Researcher: An exposed tryptophan on a strand marks this site on RuvC, the crossover junction endodeoxyribonuclease from Spirochaetota.

The target is: MRILGIDPGYAQTGWGVVDSNGQRNRPVSFGIIKTSPTMPDIERIHFIAASIGKIAEEQQVEICGMEDIFFTKNVSSAIPVAKVIGAAVHQLSIQNIEVRLFSPPTIKIAVTGYGGADKKQIQEMVRILLGFEKIPKPDHAADALAVAICLSVFDATQKRIQGK

The starting minibinder, 79 residues long, is: QLTPEERREARRRRQAAAEEFFASGNASVEEAEAFIREQVRSAKADGDLPIVIPMHEGMPEEALERAGDIQLEVLEELQ

Computed backbone of the complex, before any changes:
């Protein structure tokens, strides 16, 4: 199953693609999408969503996981990211790609088994689980790969509960 | 003017060229940025922007971080 993970952001969005068989994940491709603060907001949002749609097409993505907004601080900075998430969900929906949203704590638990994991621990687990020699860079791409791993765990668990 | 299929084939060719270019692991940051700029200009000419540039094993991290800026610079160029 070809899974896309997204770490949504307004200036930088991380993305990562894995092949999953429900037990192991193989890395396929990863990177970032960057926009300039000098672009009009509508163009930035479109650029991010269009780029995500092209990744999904080019990599033959079947399902996408996305980090959801987690409102603990900085509400004003969360609004642009919420618009990116909405635009990306719409783009993937018109391509018939299912999207699942995960909270940051859910991603932590799925990747490390520990709710108390810090960012370095999560990224080291991504390296180990995907068989990289070094932690993948840039950091947003590593975080996006963590979301893809999280989705693989939840999809495998859901299929077992449903007898699939 | 390219058909949707011709545009997809052009994308695949650009991806294959990037894989070949970075396979040596020896590109400088300057060389990688120049290659990315040519890729973006090719995609602009094909009406296929934005493009997505993945991390490659041989790519300098700095060049990947610049890829978005390079794409925006090419988009702002007058024709």
């Amino acid at each position: 199953m070809r899974i896309l993970g997204i770490d949504p952001g307004y200036a930088q969005t991380g993305w990562g693609v894995v092949d999953s068989n429900g037990q192991r994940n193989r890395p396929v491709s990863f990177g970032i999408i960057k926009t300039s603060p000098t672009m009009p907001d509508i163009e930035r949002i479109h650029f991010i969503a269009a780029s995500i749609g092209k990744i999904a097409e080019e990599q033959q993505v079947e399902i996408c996981g996305m980090e959801d907004i987690f409102f603990t601080k900085n509400v004003s900075s969360a609004i642009p990211v919420a618009k990116v998430i909405g635009a990306a969900v719409h783009q993937l929906s018109i391509q018939n790609i299912e999207v699942r949203l995960f909270s940051p704590p859910t991603i932590k638990i799925a990747v490390t088994g520990y709710g108390g994991a810090d960012k370095k621990q999560i990224q080291e687990m991504v390296r180990i689980l995907l068989g990289f020699e070094k932690i993948p860079k840039p950091d947003h791409a590593a975080d996006a790969l963590a979301v893809a791993i999280c989705l693989s765990v939840f999809d495998a668990t859901q299929k077992r509960i449903q007898g699939k | 003017q390219l058909t949707p299929e011709e545009r997809r084939e052009a994308r695949r060719r650009r991806q294959a060229a990037a894989e070949e270019f970075f396979a040596s692991g020896n590109a400088s940051v300057e060389e990688a940025e120049a290659f990315i700029r040519e890729q973006v200009r090719s995609a602009k000419a094909d009406g296929d922007l934005p493009i997505v540039i993945p991390m490659h094993e041989g790519m300098p991290e700095e060049a990947l971080e610049r890829a978005g800026d390079i794409q925006l610079e090419v988009l702002e160029e007058l024709q």

How do they meet?

Modeller: All structures and binding effects here are computed, not measured. A binder loop lays Val52 and Pro54 against that tryptophan, Trp15, while the binder's first and third helices touch the target on either side.

Researcher: The first round puts Val52Tyr in that loop. What happens?

Modeller: The variant is expected to be a weaker binder, so valine stays. It nestles among target Trp15, Ser51 and Ile55, whereas tyrosine leaves the binder's placement uncertain. The ring is probably too large.

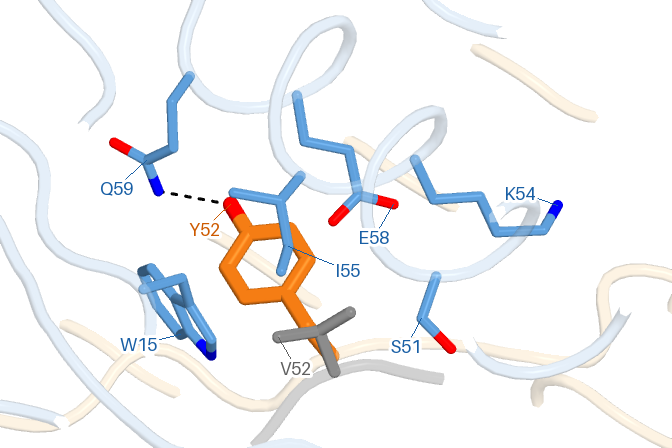
Val52Tyr near target Trp15, Ser51 and Ile55, with the old side chain gray, the new one orange and target residues blue. Only one of the repeated predictions is pictured each time, with dashes for its possible hydrogen bonds; the discussion ignores those that don't recur across predictions.

Researcher: And Gly68Ala, in the third helix?

Modeller: A much stronger binder is expected, and it becomes the running best. Glycine only grazes target Lys34; alanine rests against both Ile32 and Lys34. Binder Leu64 also gains target Phe30 and Gly31, though some contacts elsewhere go. The methyl plausibly fills a gap and steadies the helix.

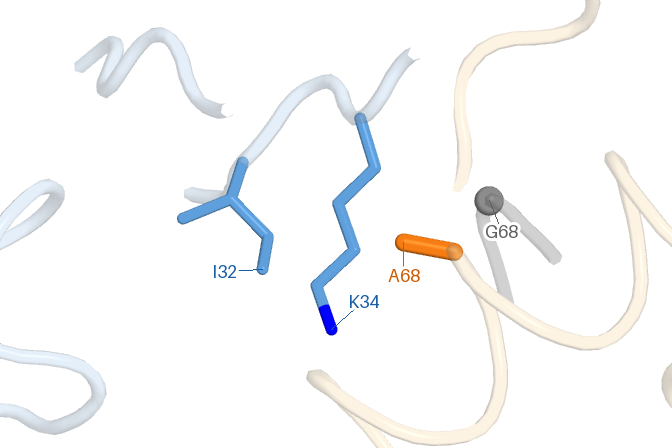
Gly68Ala beside target Ile32 and Lys34.

Researcher: What about Met55Ile, in the loop?

Modeller: That is predicted to be a far weaker binder and is dropped. Both residues form a backbone hydrogen bond with target Phe30. Isoleucine also reaches Gly31, but binder Leu64 loses target Phe30, Gly31 and Pro138, suggesting that the branched side chain displaces this leucine.

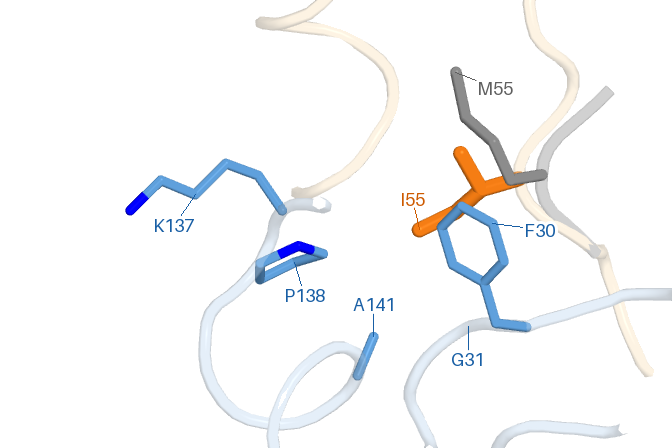
Met55Ile with target Phe30, Gly31 and Pro138.

Researcher: Arg8Ile/Asp48Glu/Leu75Glu spans the first helix, loop and third helix. How does it fare?

Modeller: Expect a much weaker binder, with no reliable docking. In the running best, Arg8 brushes target Glu57, Asp48 forms a salt bridge with target Lys54, and Leu75 covers target Phe47. A charge against that aromatic ring could be costly, but no replacement can be blamed individually.

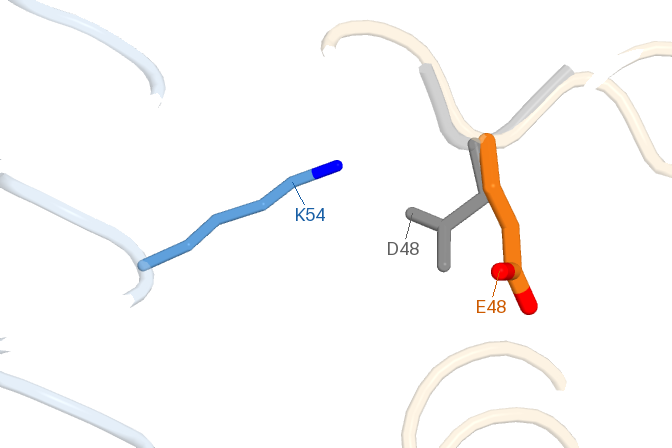
Asp48Glu by target Lys54, with the variant laid onto the earlier pose.

Researcher: And Gln15Arg/Met55Ala/Leu64Gln, across the same segments?

Modeller: This combination is expected to be a weaker binder, so it is set aside. Arg15 loses glutamine's hydrogen bond to target Glu58, while Ala55 keeps the backbone bond to target Phe30. Gln64 gives up leucine's hydrophobic packing, and binder Glu65 loses its salt bridge to target Lys34.

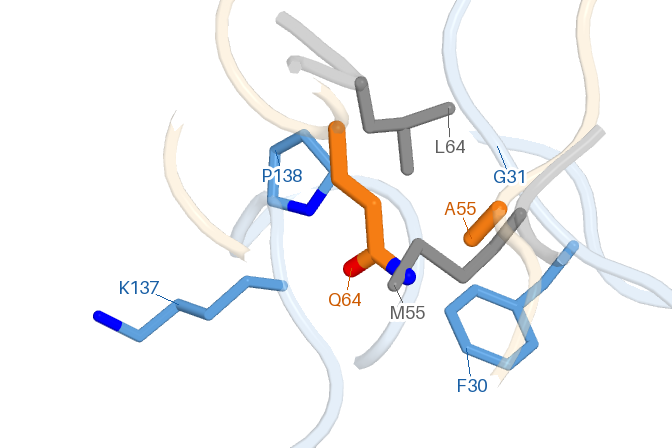
Leu64Gln and Met55Ala near target Phe30, Gly31, Lys137 and Pro138.

Researcher: What does Leu64Gln do alone?

Modeller: The prediction is a far weaker binder, so leucine stays for this round. Its packing against target Phe30, Gly31 and Pro138 gives way to an uncertain complex. In this setting, a polar amide seems a poor substitute.

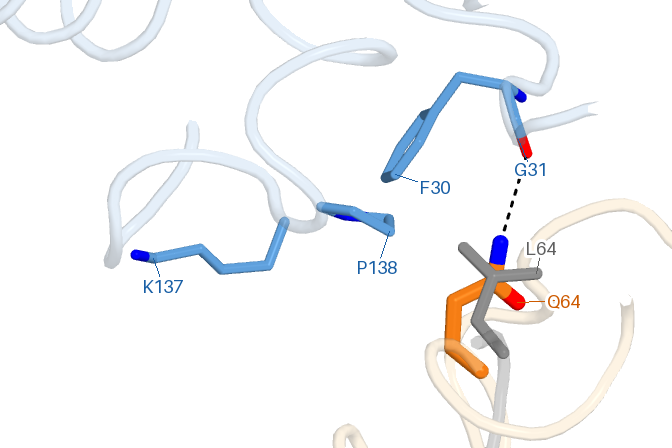
Leu64Gln with target Phe30, Gly31 and Pro138.

Researcher: How about Gln15Tyr, in the first helix?

Modeller: Predicted binding is about the same, and the running best stands. Tyrosine finds no lasting contact, so glutamine's hydrogen bond to target Glu58 looks dispensable.

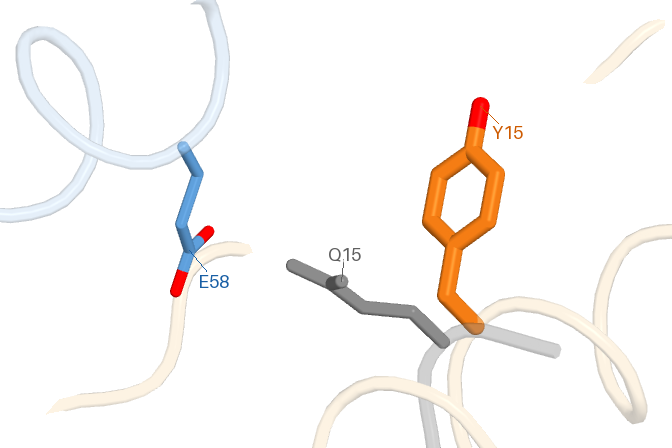
Gln15Tyr near target Glu58.

Researcher: What comes of Met55Ile/Gly58Lys/Leu64Gln, in the loop and third helix?

Modeller: It is expected to be a much stronger binder, and all three join Ala68 in the running best. Ile55 keeps the backbone bond to target Phe30 and adds Gly31. Gln64 leaves leucine's patch to hydrogen-bond with the backbone of target Lys137, and binder Glu57 gains target Phe30. Position 58 has no steady target contact before or after.

Met55Ile and Leu64Gln each hurt alone, so context matters. Perhaps isoleucine takes space that leucine vacates, or lysine restricts the loop's flexibility; their contributions cannot be separated.

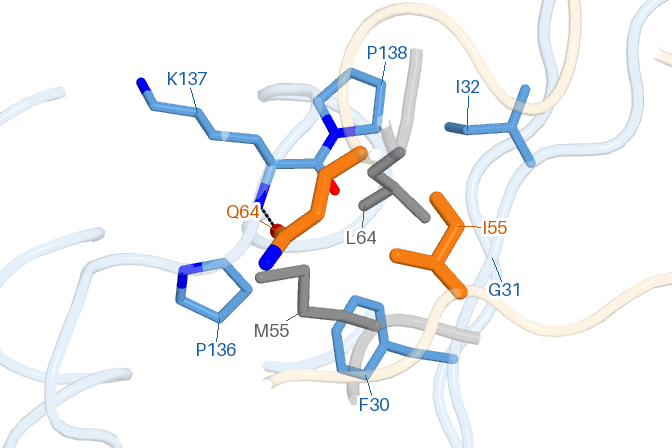
Leu64Gln and Met55Ile near target Phe30, Gly31 and Lys137, with the old binder laid onto the new pose.

Researcher: From there, what about Asp48Asn/Glu57Met/Ala68Ile?

Modeller: A far weaker binder is predicted, without a dependable pose, and none is kept. Asparagine removes the charge paired with target Lys54, methionine replaces a glutamate lying against target Phe30 and Phe132, and isoleucine may crowd target Ile32 and Lys34. Any of these could contribute.

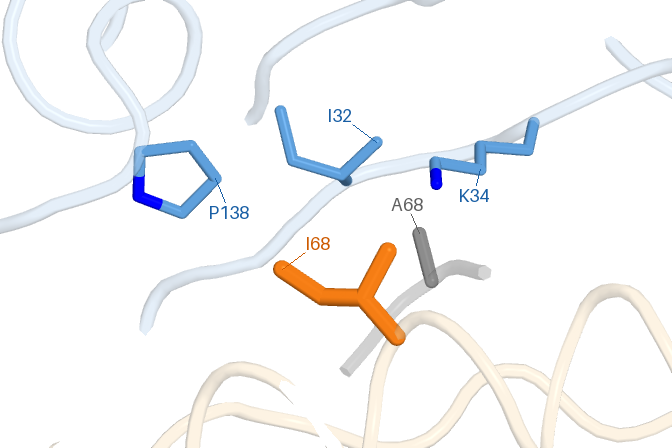
Ala68Ile beside target Ile32, Lys34 and Pro138.

Researcher: And Pro50Tyr, in the loop?

Modeller: It is expected to be a weaker binder, so proline remains. Tyrosine retains target Phe47 and Ala50 and adds a hydrogen bond to His46, but loses packing against Ser51 and Lys54. Binder Asp48 also loses its backbone bond to that lysine. Proline's rigid ring may shape this stretch.

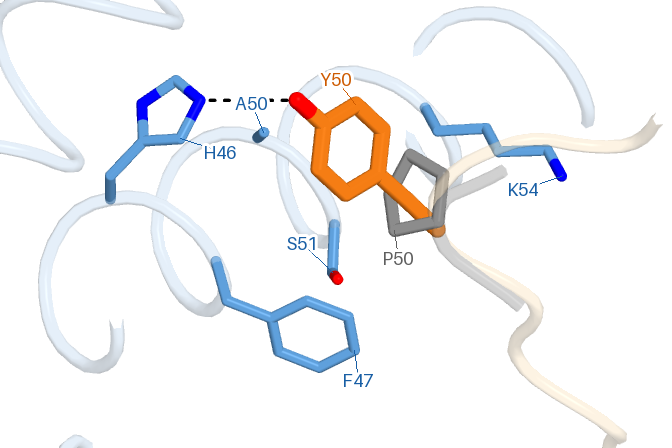
Pro50Tyr among target His46, Phe47, Ala50, Ser51 and Lys54.

Researcher: What does Arg11Gln do in the first helix?

Modeller: The expectation is a comparable binder, leaving the running best unchanged. Glutamine still touches target Glu58 but loses arginine's salt bridge. Binder Arg8 gains one with target Glu57, which may compensate.

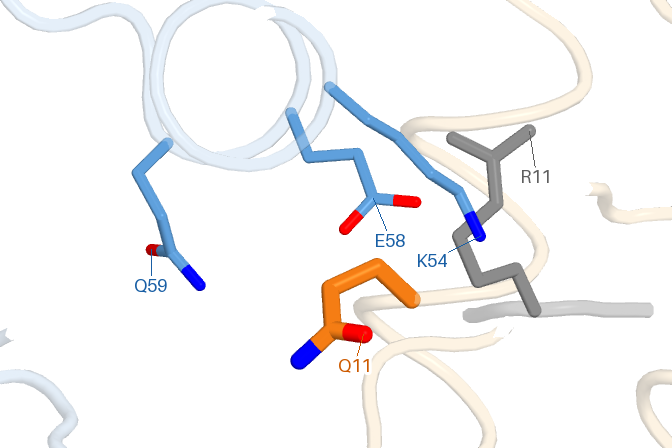
Arg11Gln near target Lys54, Glu58 and Gln59.

Researcher: And the loop replacement Leu49Met?

Modeller: That is modelled as a much weaker binder and discarded. Either side chain only skims target Lys54, so the contacts do not explain the loss.

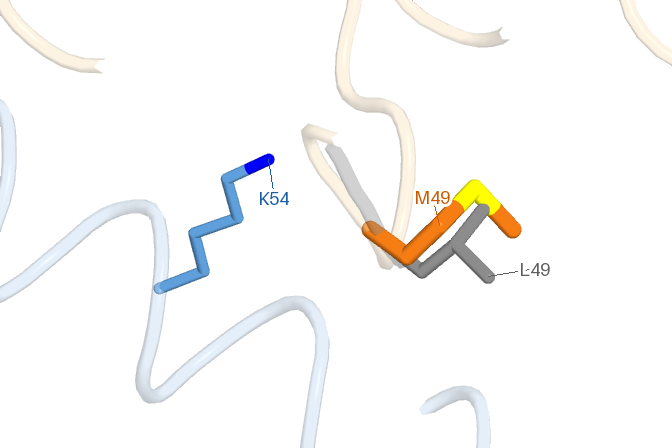
Leu49Met beside target Lys54.

Researcher: How does Ile55Met/Glu57Asp/Asp69Pro turn out?

Modeller: A much weaker binder is expected, with no settled placement, so the running best holds. The loop replacements alter two residues lying against target Phe30. Proline removes Asp69's salt bridge to target Lys34 and may distort the third helix, though its share is unknown.

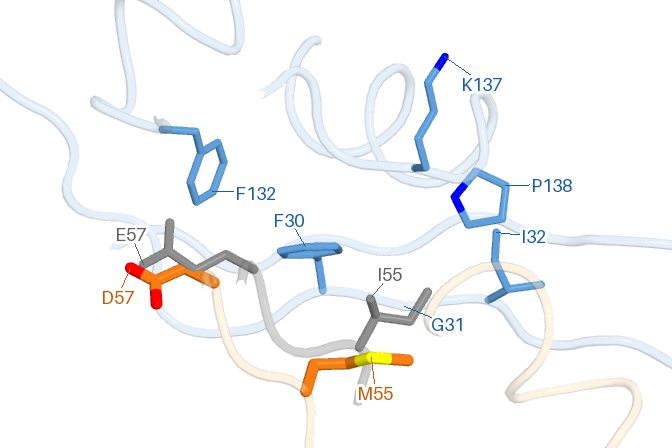
Ile55Met and Glu57Asp near target Phe30, Gly31 and Phe132, with the variant laid onto the earlier pose.

Researcher: What about Ala68Ser, in that helix?

Modeller: Predicted strength is essentially unchanged, and alanine stays. Serine likewise meets target Ile32 and Lys34, suggesting that small size matters more here than polarity.

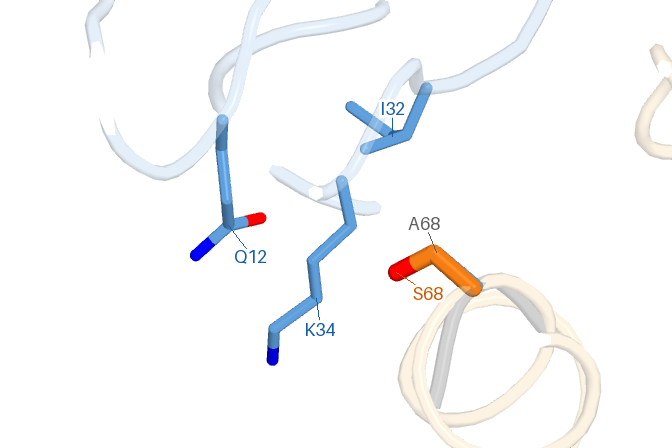
Ala68Ser with target Gln12, Ile32 and Lys34.

Researcher: And Leu49Pro, in the loop?

Modeller: It is expected to be a far weaker binder and is not adopted. Leucine hardly reaches target Lys54, yet with proline no convincing complex emerges. Given the methionine result, leucine may support the loop's own shape.

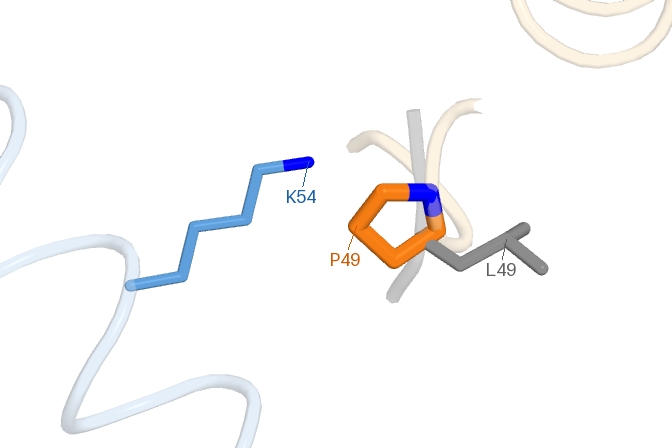
Leu49Pro by target Lys54, with the variant laid onto the earlier pose.

Researcher: Which design is best overall?

Modeller: The one carrying Met55Ile/Gly58Lys/Leu64Gln/Gly68Ala. It has a confidently modelled interface and is expected to be a much stronger binder than the start.

Its sequence is: QLTPEERREARRRRQAAAEEFFASGNASVEEAEAFIREQVRSAKADGDLPIVIPIHEKMPEEAQERAADIQLEVLEELQ

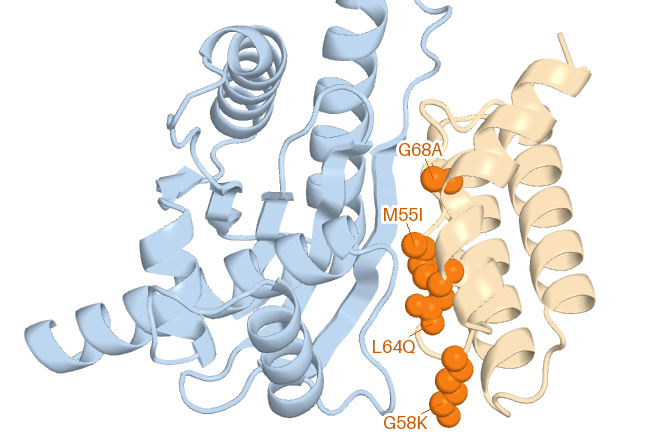
The final complex, with the target pale blue, the binder pale orange and side chains that differ from the start as orange spheres.

Researcher: So what does this target want from a binder?

Modeller: The predictions favor a closely fitting, largely hydrophobic loop: Pro50 against target Phe47 and Ala50, Val52 and Pro54 against target Trp15, and a backbone bond from position 55 to target Phe30. They favor a small side chain at binder position 68, alanine or serine, and Ile55, Lys58 and Gln64 as a set. Binder Asp48 and Asp69 pair with target Lys54 and Lys34, though neither is tested alone, while the polar contacts at binder positions 11 and 15 look replaceable. The predictions argue against tyrosine at binder positions 50 or 52, glycine at 68, disturbing Leu49, and introducing Ile55 or Gln64 singly.